# Fitting a minibinder to a C-terminal sorting domain

This site mixes aromatic and aliphatic side chains with lysines and exposed backbone, so a binder must cover greasy surface while leaving polar groups with partners or access to water. The target is the secretion system C-terminal sorting domain-containing protein from a Psychroflexus species.

Target sequence: MTQVDVSTTLSNTTITSNAVGAIYQWLDCNNGNSDIAGETNNTYTATTNGSYAVRVTQNGCTGTSDCVEISTLGLTTNSFSNEIKIYPNPTNNSFEISFKNNQKELKINIYSSLGQLIKTRIFDNTDRILMNLNQPSGIYFVECINDKGNKSISKLIKK

Starting 64-residue minibinder: DDEDAYDKNGLRIVPIRPKPVYDKNGKEYLAVIFEVVDKKGKVVYKELYVFDDDNNAIGVIVLQ

Computed backbone of the complex, before any changes:
Amino acid sequence: MTQVDVSTTLSNTTITSNAVGAIYQWLDCNNGNSDIAGETNNTYTATTNGSYAVRVTQNGCTGTSDCVEISTLGLTTNSFSNEIKIYPNPTNNSFEISFKNNQKELKINIYSSLGQLIKTRIFDNTDRILMNLNQPSGIYFVECINDKGNKSISKLIKK
Amino acid sequence: DDEDAYDKNGLRIVPIRPKPVYDKNGKEYLAVIFEVVDKKGKVVYKELYVFDDDNNAIGVIVLQ
């Protein structure tokens, strides 16, 4: 085991084999560690989310890394987040949360940047909510949850 | 007491420091990882929310 370094380093979506001067083959862990065709550099930059490993051959020895999970690709907008606007942002104190469509039930949670729950409120049958944030200047997170369990989080800057 | 912050499954979010993330073309976005915790404070899973320059959420990715 000590003759082949199979360790890896992940930075963003790029996985680097820490073995120096070896022969490399990147593998798809989600399908029997099958070879990813043409991926033989010491680094692999993922184009899809998944789980990846590298087979390293050096000094007549071959080893395979642990699988590395890539889950940051494919940023997708959920439909509920597209319905939501918060204005003004930054705010001096008062802000409005507006929705493209009427919402039957809403739960609004406001968190500080350190995770402290500042405020929670429940609203019914509205597409517009007025709220105040009488708190120190900084970054806050406004979580909106509808009656279907759909969730969106917005970043609110308090001046 | 934070009892009202929990969802139907007894879970709530805890934001963690913002970090840069990159798409496949190298464009940088600001992201915040949120820990999703139960009422005992145990982390059940993590979500990554990515924000544009106007602070709108442009995507969410569930992490381990």
């Amino acid at each position: 085991m000590t003759q082949v370094d199979v360790s890896t380093t992940l930075s963003n979506t790029t996985i680097t084999s820490n073995a120096v001067g070896a022969i490399y083959q990147w593998l798809d862990c989600n399908n029997g560690n099958s070879d990813i065709a043409g991926e033989t550099n010491n680094t692999y930059t993922a184009t899809t989310n998944g789980s990846y490993a590298v087979r390293v051959t050096q000094n007549g020895c071959t080893g395979t890394s642990d699988c590395v999970e890539i889950s940051t690709l494919g940023l997708t907008t959920n439909s509920f987040s597209n319905e939501i606007k918060i204005y003004p942002n930054p705010t001096n104190n008062s802000f409005e949360i507006s929705f493209k469509n009427n919402q039957k039930e809403l739960k609004i949670n406001i968190y500080s940047s350190l995770g402290q729950l500042i405020k929670t409120r429940i609203f019914d049958n509205t597409d517009r909510i007025l709220m105040n944030l009488n708190q120190p200047s900084g970054i806050y997170f406004v979580e909106c949850i509808n009656d279907k369990g759909n969730k969106s989080i917005s970043k609110l800057i308090k001046k | 007491d934070d009892e009202d912050a929990y969802d139907k499954n007894g879970l709530r979010i805890v934001p963690i420091r913002p970090k840069p993330v990159y798409d496949k073309n190298g464009k940088e976005y600001l992201a915040v990882i949120f820990e999703v915790v139960d009422k005992k404070g145990k982390v059940v899973y993590k979500e990554l929310y990515v924000f544009d320059d106007d602070n709108n959420a442009i995507g969410v990715i569930v992490l381990q």

The structures, and whether each mutation strengthens, weakens or maintains binding, are computed rather than measured. Each variant is compared with the baseline, the best design so far, and its mutations carry forward only if it improves on that design. Residues belong to the binder unless marked as the target's.

## Binder loops and the first strand

What does A to S at position 57 do?

Prediction: The mutation is predicted to be neutral and is set aside. Either loop residue only grazes target S81 and I153, so the added hydroxyl finds no evident partner.

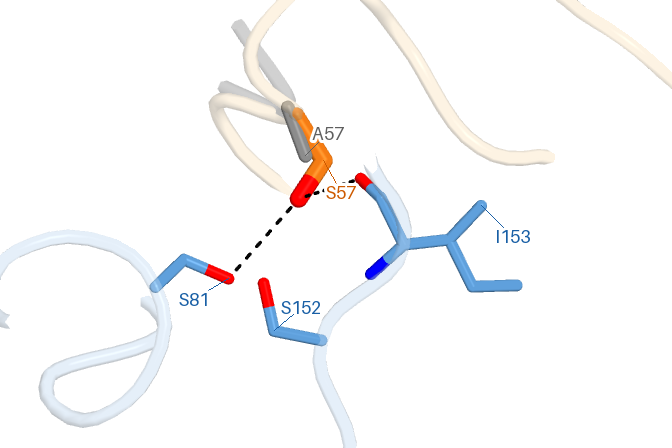
A to S at position 57 near target S81, S152 and I153, with the old side chain gray, the new one orange and target residues blue. Only one of the repeated predictions is pictured each time, with dashes for its possible hydrogen bonds; some don't hold up in repeat predictions, and the text doesn't count them.

How does L to F at position 30 fare?

Prediction: Computed binding goes up, and F30 joins the baseline. Leucine scarcely reaches target K155 from this loop, whereas phenylalanine rests against it. A broad ring plausibly suits the lysine's long hydrocarbon stem.

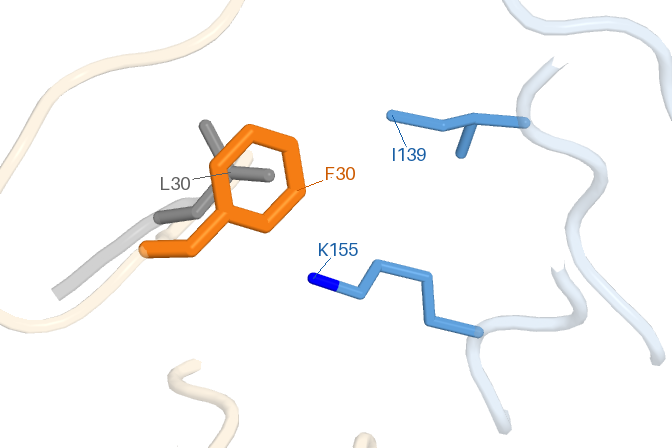
L to F at position 30, with target I139 and K155.

Does Q to V at position 64 matter?

Prediction: Computed binding stays about level, and Q64 remains. Neither residue keeps a lasting contact with the target from this end of the chain.

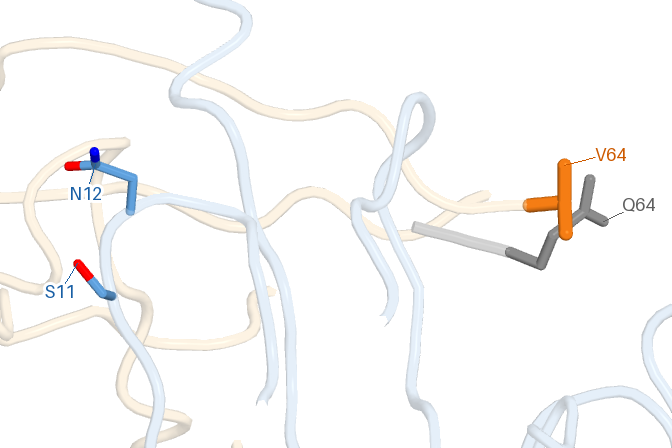
Q to V at position 64, with target S11 and N12.

What follows from I to P at position 13?

Prediction: Proline is expected to help and is kept. It lies against target Y111, E143 and I153 as isoleucine does, but no longer reaches target K151. With no new contact, the benefit may come from its ring restraining the first strand's backbone.

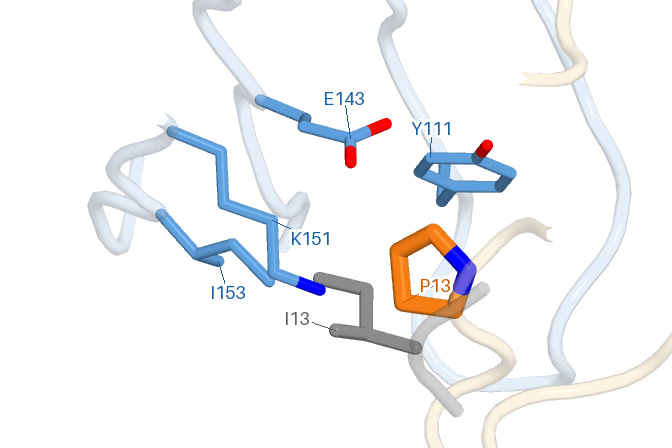
I to P at position 13, with target Y111, E143, K151 and I153.

What about N to Y at position 55?

Prediction: Tyrosine is predicted to diminish binding, so N55 stays. Both loop residues touch target N89, K155 and I157 and pair with the backbone of that lysine. Only asparagine adds a side-chain hydrogen bond to it, and losing this may outweigh new hydrogen bonds at positions 56 and 57.

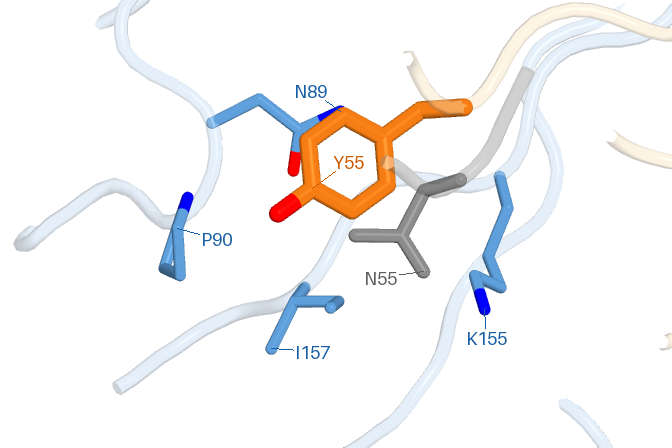
N to Y at position 55, with target N89, P90, K155 and I157.

How does P to G at position 15 affect binding?

Prediction: Predicted binding is far weaker, and P15 stays. Proline nestles against target Y111, G115 and F141, while glycine merely brushes target G115. Removing the ring probably costs both nonpolar cover and strand rigidity, although I16 picks up some contacts.

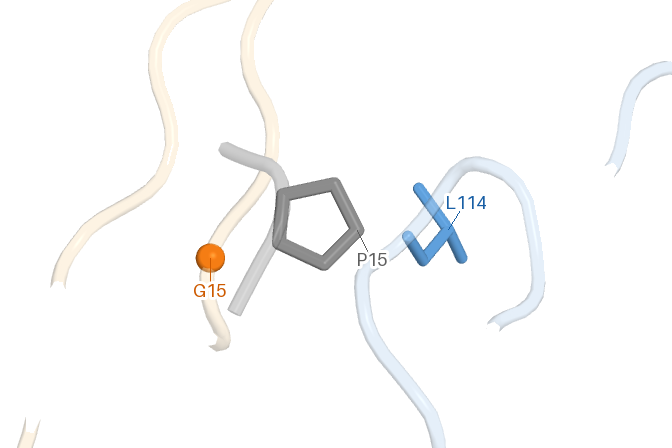
P to G at position 15 near target L114, with the old binder laid onto the new pose.

## Around the target's lysines

What happens with F to L at position 30?

Prediction: The reversal is expected to hurt, so F30 is retained. Leucine lets go of target K155, supporting the idea that this position benefits from engaging it.

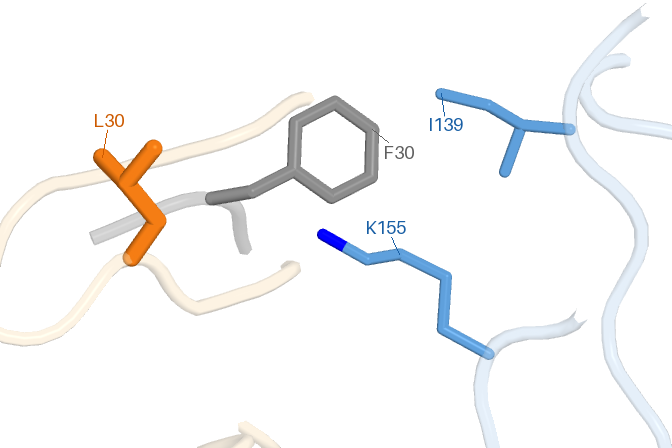
F to L at position 30, with target I139 and K155.

What does E to Y at position 47 do?

Prediction: Predicted binding is essentially unchanged, and E47 stays. Its salt bridge to target K151 gives way to a glancing contact between tyrosine and target I153. D7 now pairs with the lysine, which may compensate for the charge lost from this strand.

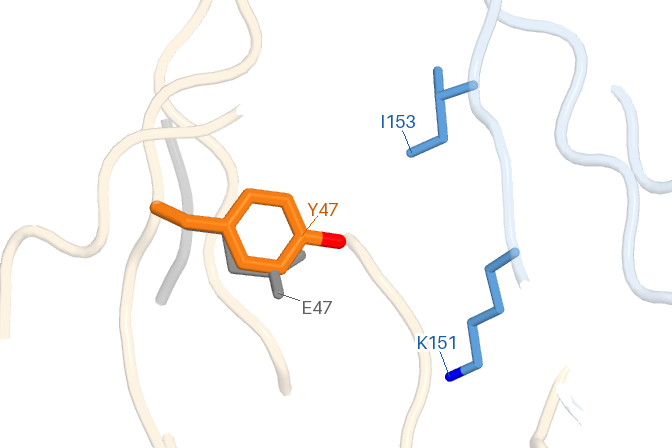
E to Y at position 47, with target K151 and I153.

How do Y to K at position 22 and A to S at position 57 fare together?

Prediction: The pair is predicted to boost binding, and both carry forward. Strand position 22 hydrogen-bonds through its backbone to target S71 either way, and S57 only skims target S81 and I153, so the contacts do not explain the gain. Serine's earlier neutrality hints at K22, but lysine is not tested alone.

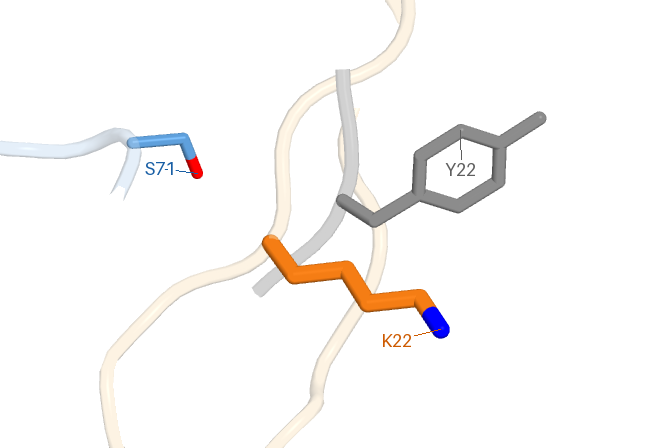
Y to K at position 22, with target S71.

What about D to I at position 2 with A to N at position 5?

Prediction: Computed binding goes down, and neither is kept. In this N-terminal loop, position 2 leaves target L117. Position 5 trades a backbone hydrogen bond to target N109 for a side-chain bond to target Y111, and Y6 loses its bond to target K107. Either mutation could be responsible.

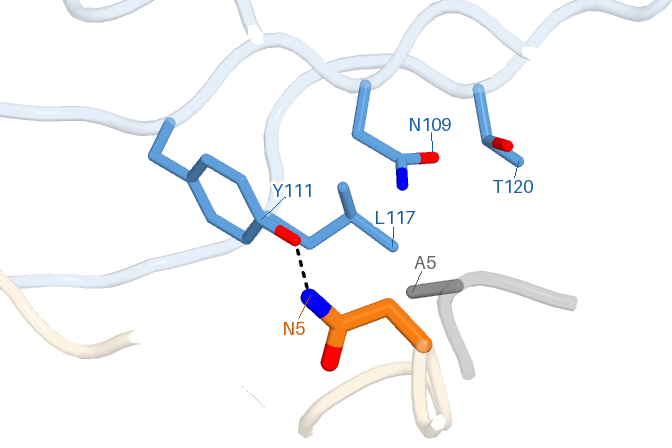
A to N at position 5, with target N109, Y111, L117 and T120.

What is the effect of F to G at position 51?

Prediction: Glycine is predicted to be strongly deleterious, so F51 stays. From the fifth strand, its ring spans target F141, I153, S154 and K155. Without it the binder cannot be placed reliably, suggesting that the ring is an anchor.

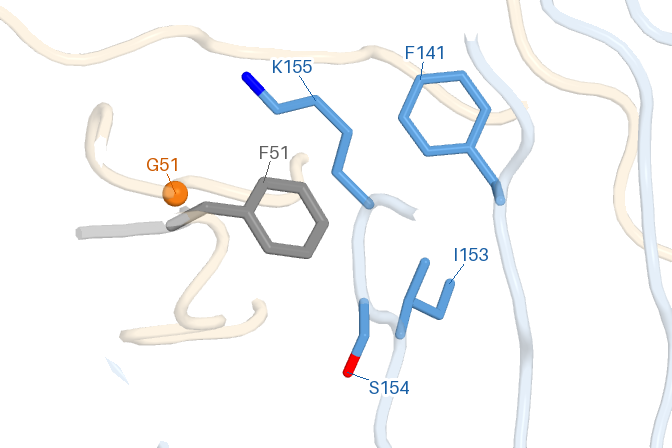
F to G at position 51, with target F141, I153, S154 and K155.

How does F to N at position 30 fare?

Prediction: Predicted binding is stronger, and N30 enters the baseline. A hydrogen bond to target K155 replaces the ring's packing, so a polar partner may suit this lysine better still. Contacts also rearrange in the N-terminal loop, where the D4 backbone gains a bond to target N109, and this may contribute.

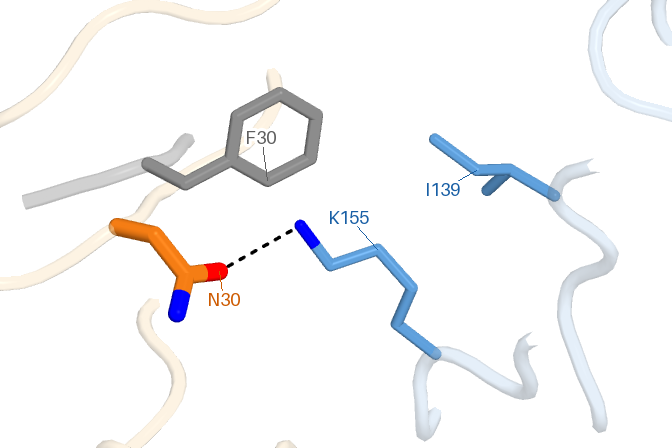
F to N at position 30, with target I139 and K155.

## Target loops and the edges of the interface

What follows from G to H at position 59?

Prediction: Computed binding goes down sharply, and G59 stays. Glycine, in the sixth strand, sits lightly against target L75, T76 and T77. Histidine hydrogen-bonds to the backbone of target L75, but the binder shifts and N30 loses its bond to target K155. There is probably too little room for a bulky side chain.

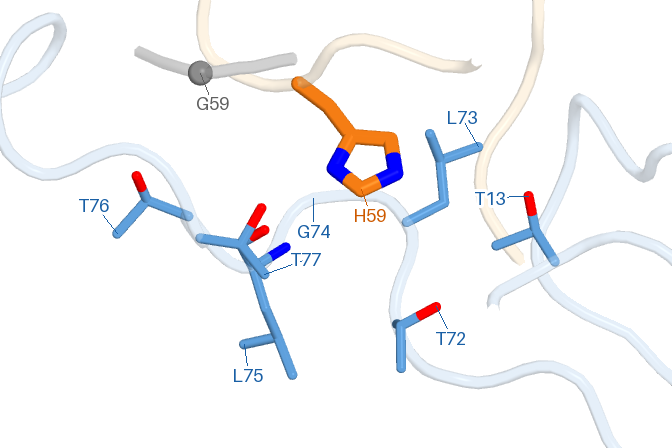
G to H at position 59, with target T13 and T72 through T77.

What do R to K at position 12 and N to Q at position 55 do together?

Prediction: They are expected to hurt greatly, and both are dropped. Arginine lies on target Y111 and hydrogen-bonds to the backbone of target G115, while lysine, despite the same charge, does neither. Q55 adds contact with target I157 and a backbone bond to target K155. Losing arginine is a plausible cause, but the two effects are not separated.

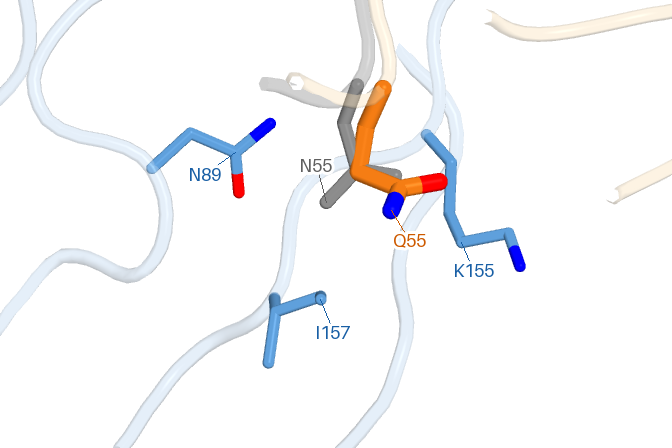
N to Q at position 55, with target N89, K155 and I157.

Does K to P at position 24 matter?

Prediction: Proline is predicted to be neutral, so K24 remains. The loop keeps its contact with target N12 and adds target L10, without evident benefit.

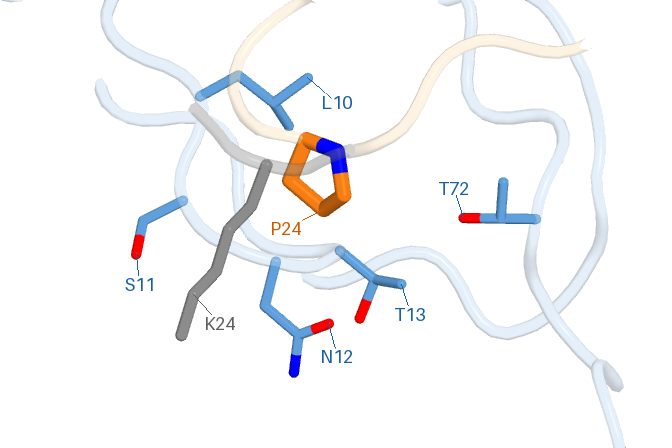
K to P at position 24, with target L10 through T13 and T72.

## The target's sheet face

What happens with P to I at position 13?

Prediction: This reversal is predicted to diminish binding, and P13 stays. Both residues meet target Y111, E143 and I153, again suggesting that backbone shape matters here. D4 also loses its bond to target N109.

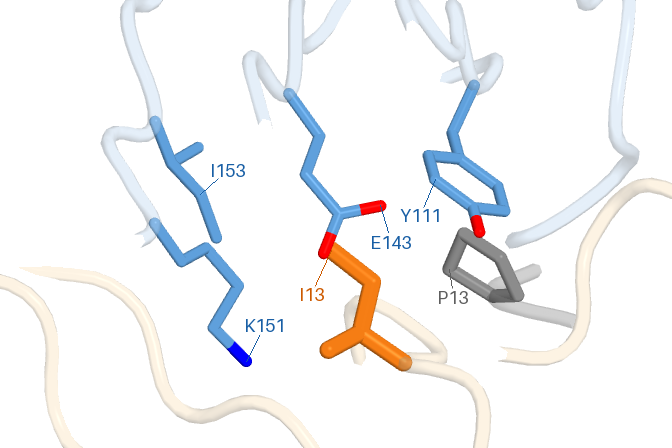
P to I at position 13, with target Y111, E143, K151 and I153.

What does D to L at position 2 do?

Prediction: Predicted binding is much weaker, so D2 stays. Aspartate only grazes target L117, and leucine only grazes target I122, which explains little. However, the binder moves, parting D4 from target N109 and T120, and A5 from target Y111. Aspartate may help position this loop indirectly.

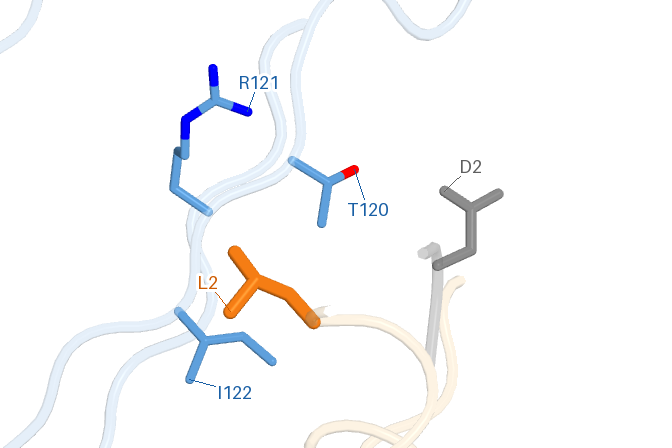
D to L at position 2 near target T120, R121 and I122, with the old binder laid onto the new pose.

How does P to E at position 15 affect binding?

Prediction: Computed binding goes down steeply, and P15 is retained. Glutamate keeps none of proline's contacts with target S113, G115 and F141, and the binder changes position. As with glycine, the result suggests a need for a compact, rigid, nonpolar residue.

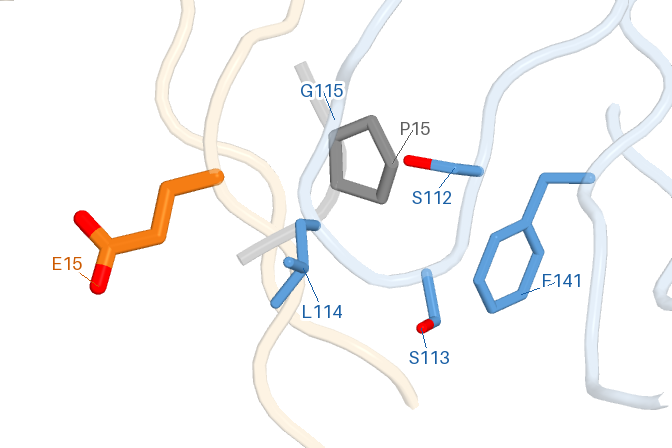
P to E at position 15, with target S112 through G115 and F141.

What about F to Q at position 51?

Prediction: Glutamine is predicted to be highly deleterious, and F51 stays. Contact with target K155 survives, but that with target S154 goes, and R12 leaves target Y111. A flexible amide apparently cannot replace the broad nonpolar ring.

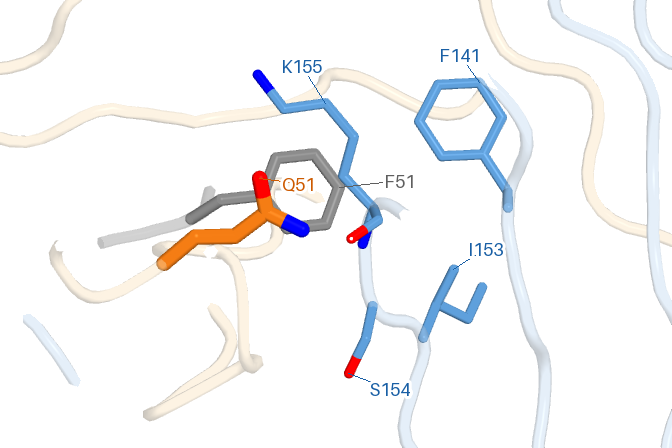
F to Q at position 51, with target F141, I153, S154 and K155.

## The whole interface

The best design carries I to P at position 13, Y to K at position 22, L to N at position 30 and A to S at position 57. Its predicted binding is far stronger than the starting design's, and its interface is modelled with confidence.

Final sequence: DDEDAYDKNGLRPVPIRPKPVKDKNGKEYNAVIFEVVDKKGKVVYKELYVFDDDNNSIGVIVLQ

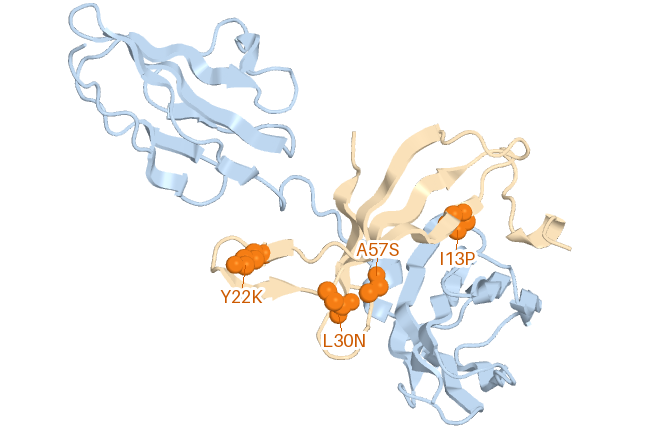
The final complex, with the target pale blue, the binder pale orange and side chains that differ from the start as orange spheres.

The predictions favor nonpolar cover over target Y111, F141 and I153, with rigid prolines at positions 13 and 15. Around target K155, they favor an aromatic ring at position 51 and small polar asparagines at positions 30 and 55. R12 and K22 look worth keeping, though the evidence comes from paired mutations. V32, F34 and Y49 extend the nonpolar cover, V50 and I61 meet target L75, and V60 pairs with the backbone of target T76, but their preferences are untested.

The predictions argue against bulk at position 59, greasy replacements for D2, and trading P15 or F51 for glycine or a flexible polar side chain. Above all, they favor side chains that fit without displacing the rest of the interface.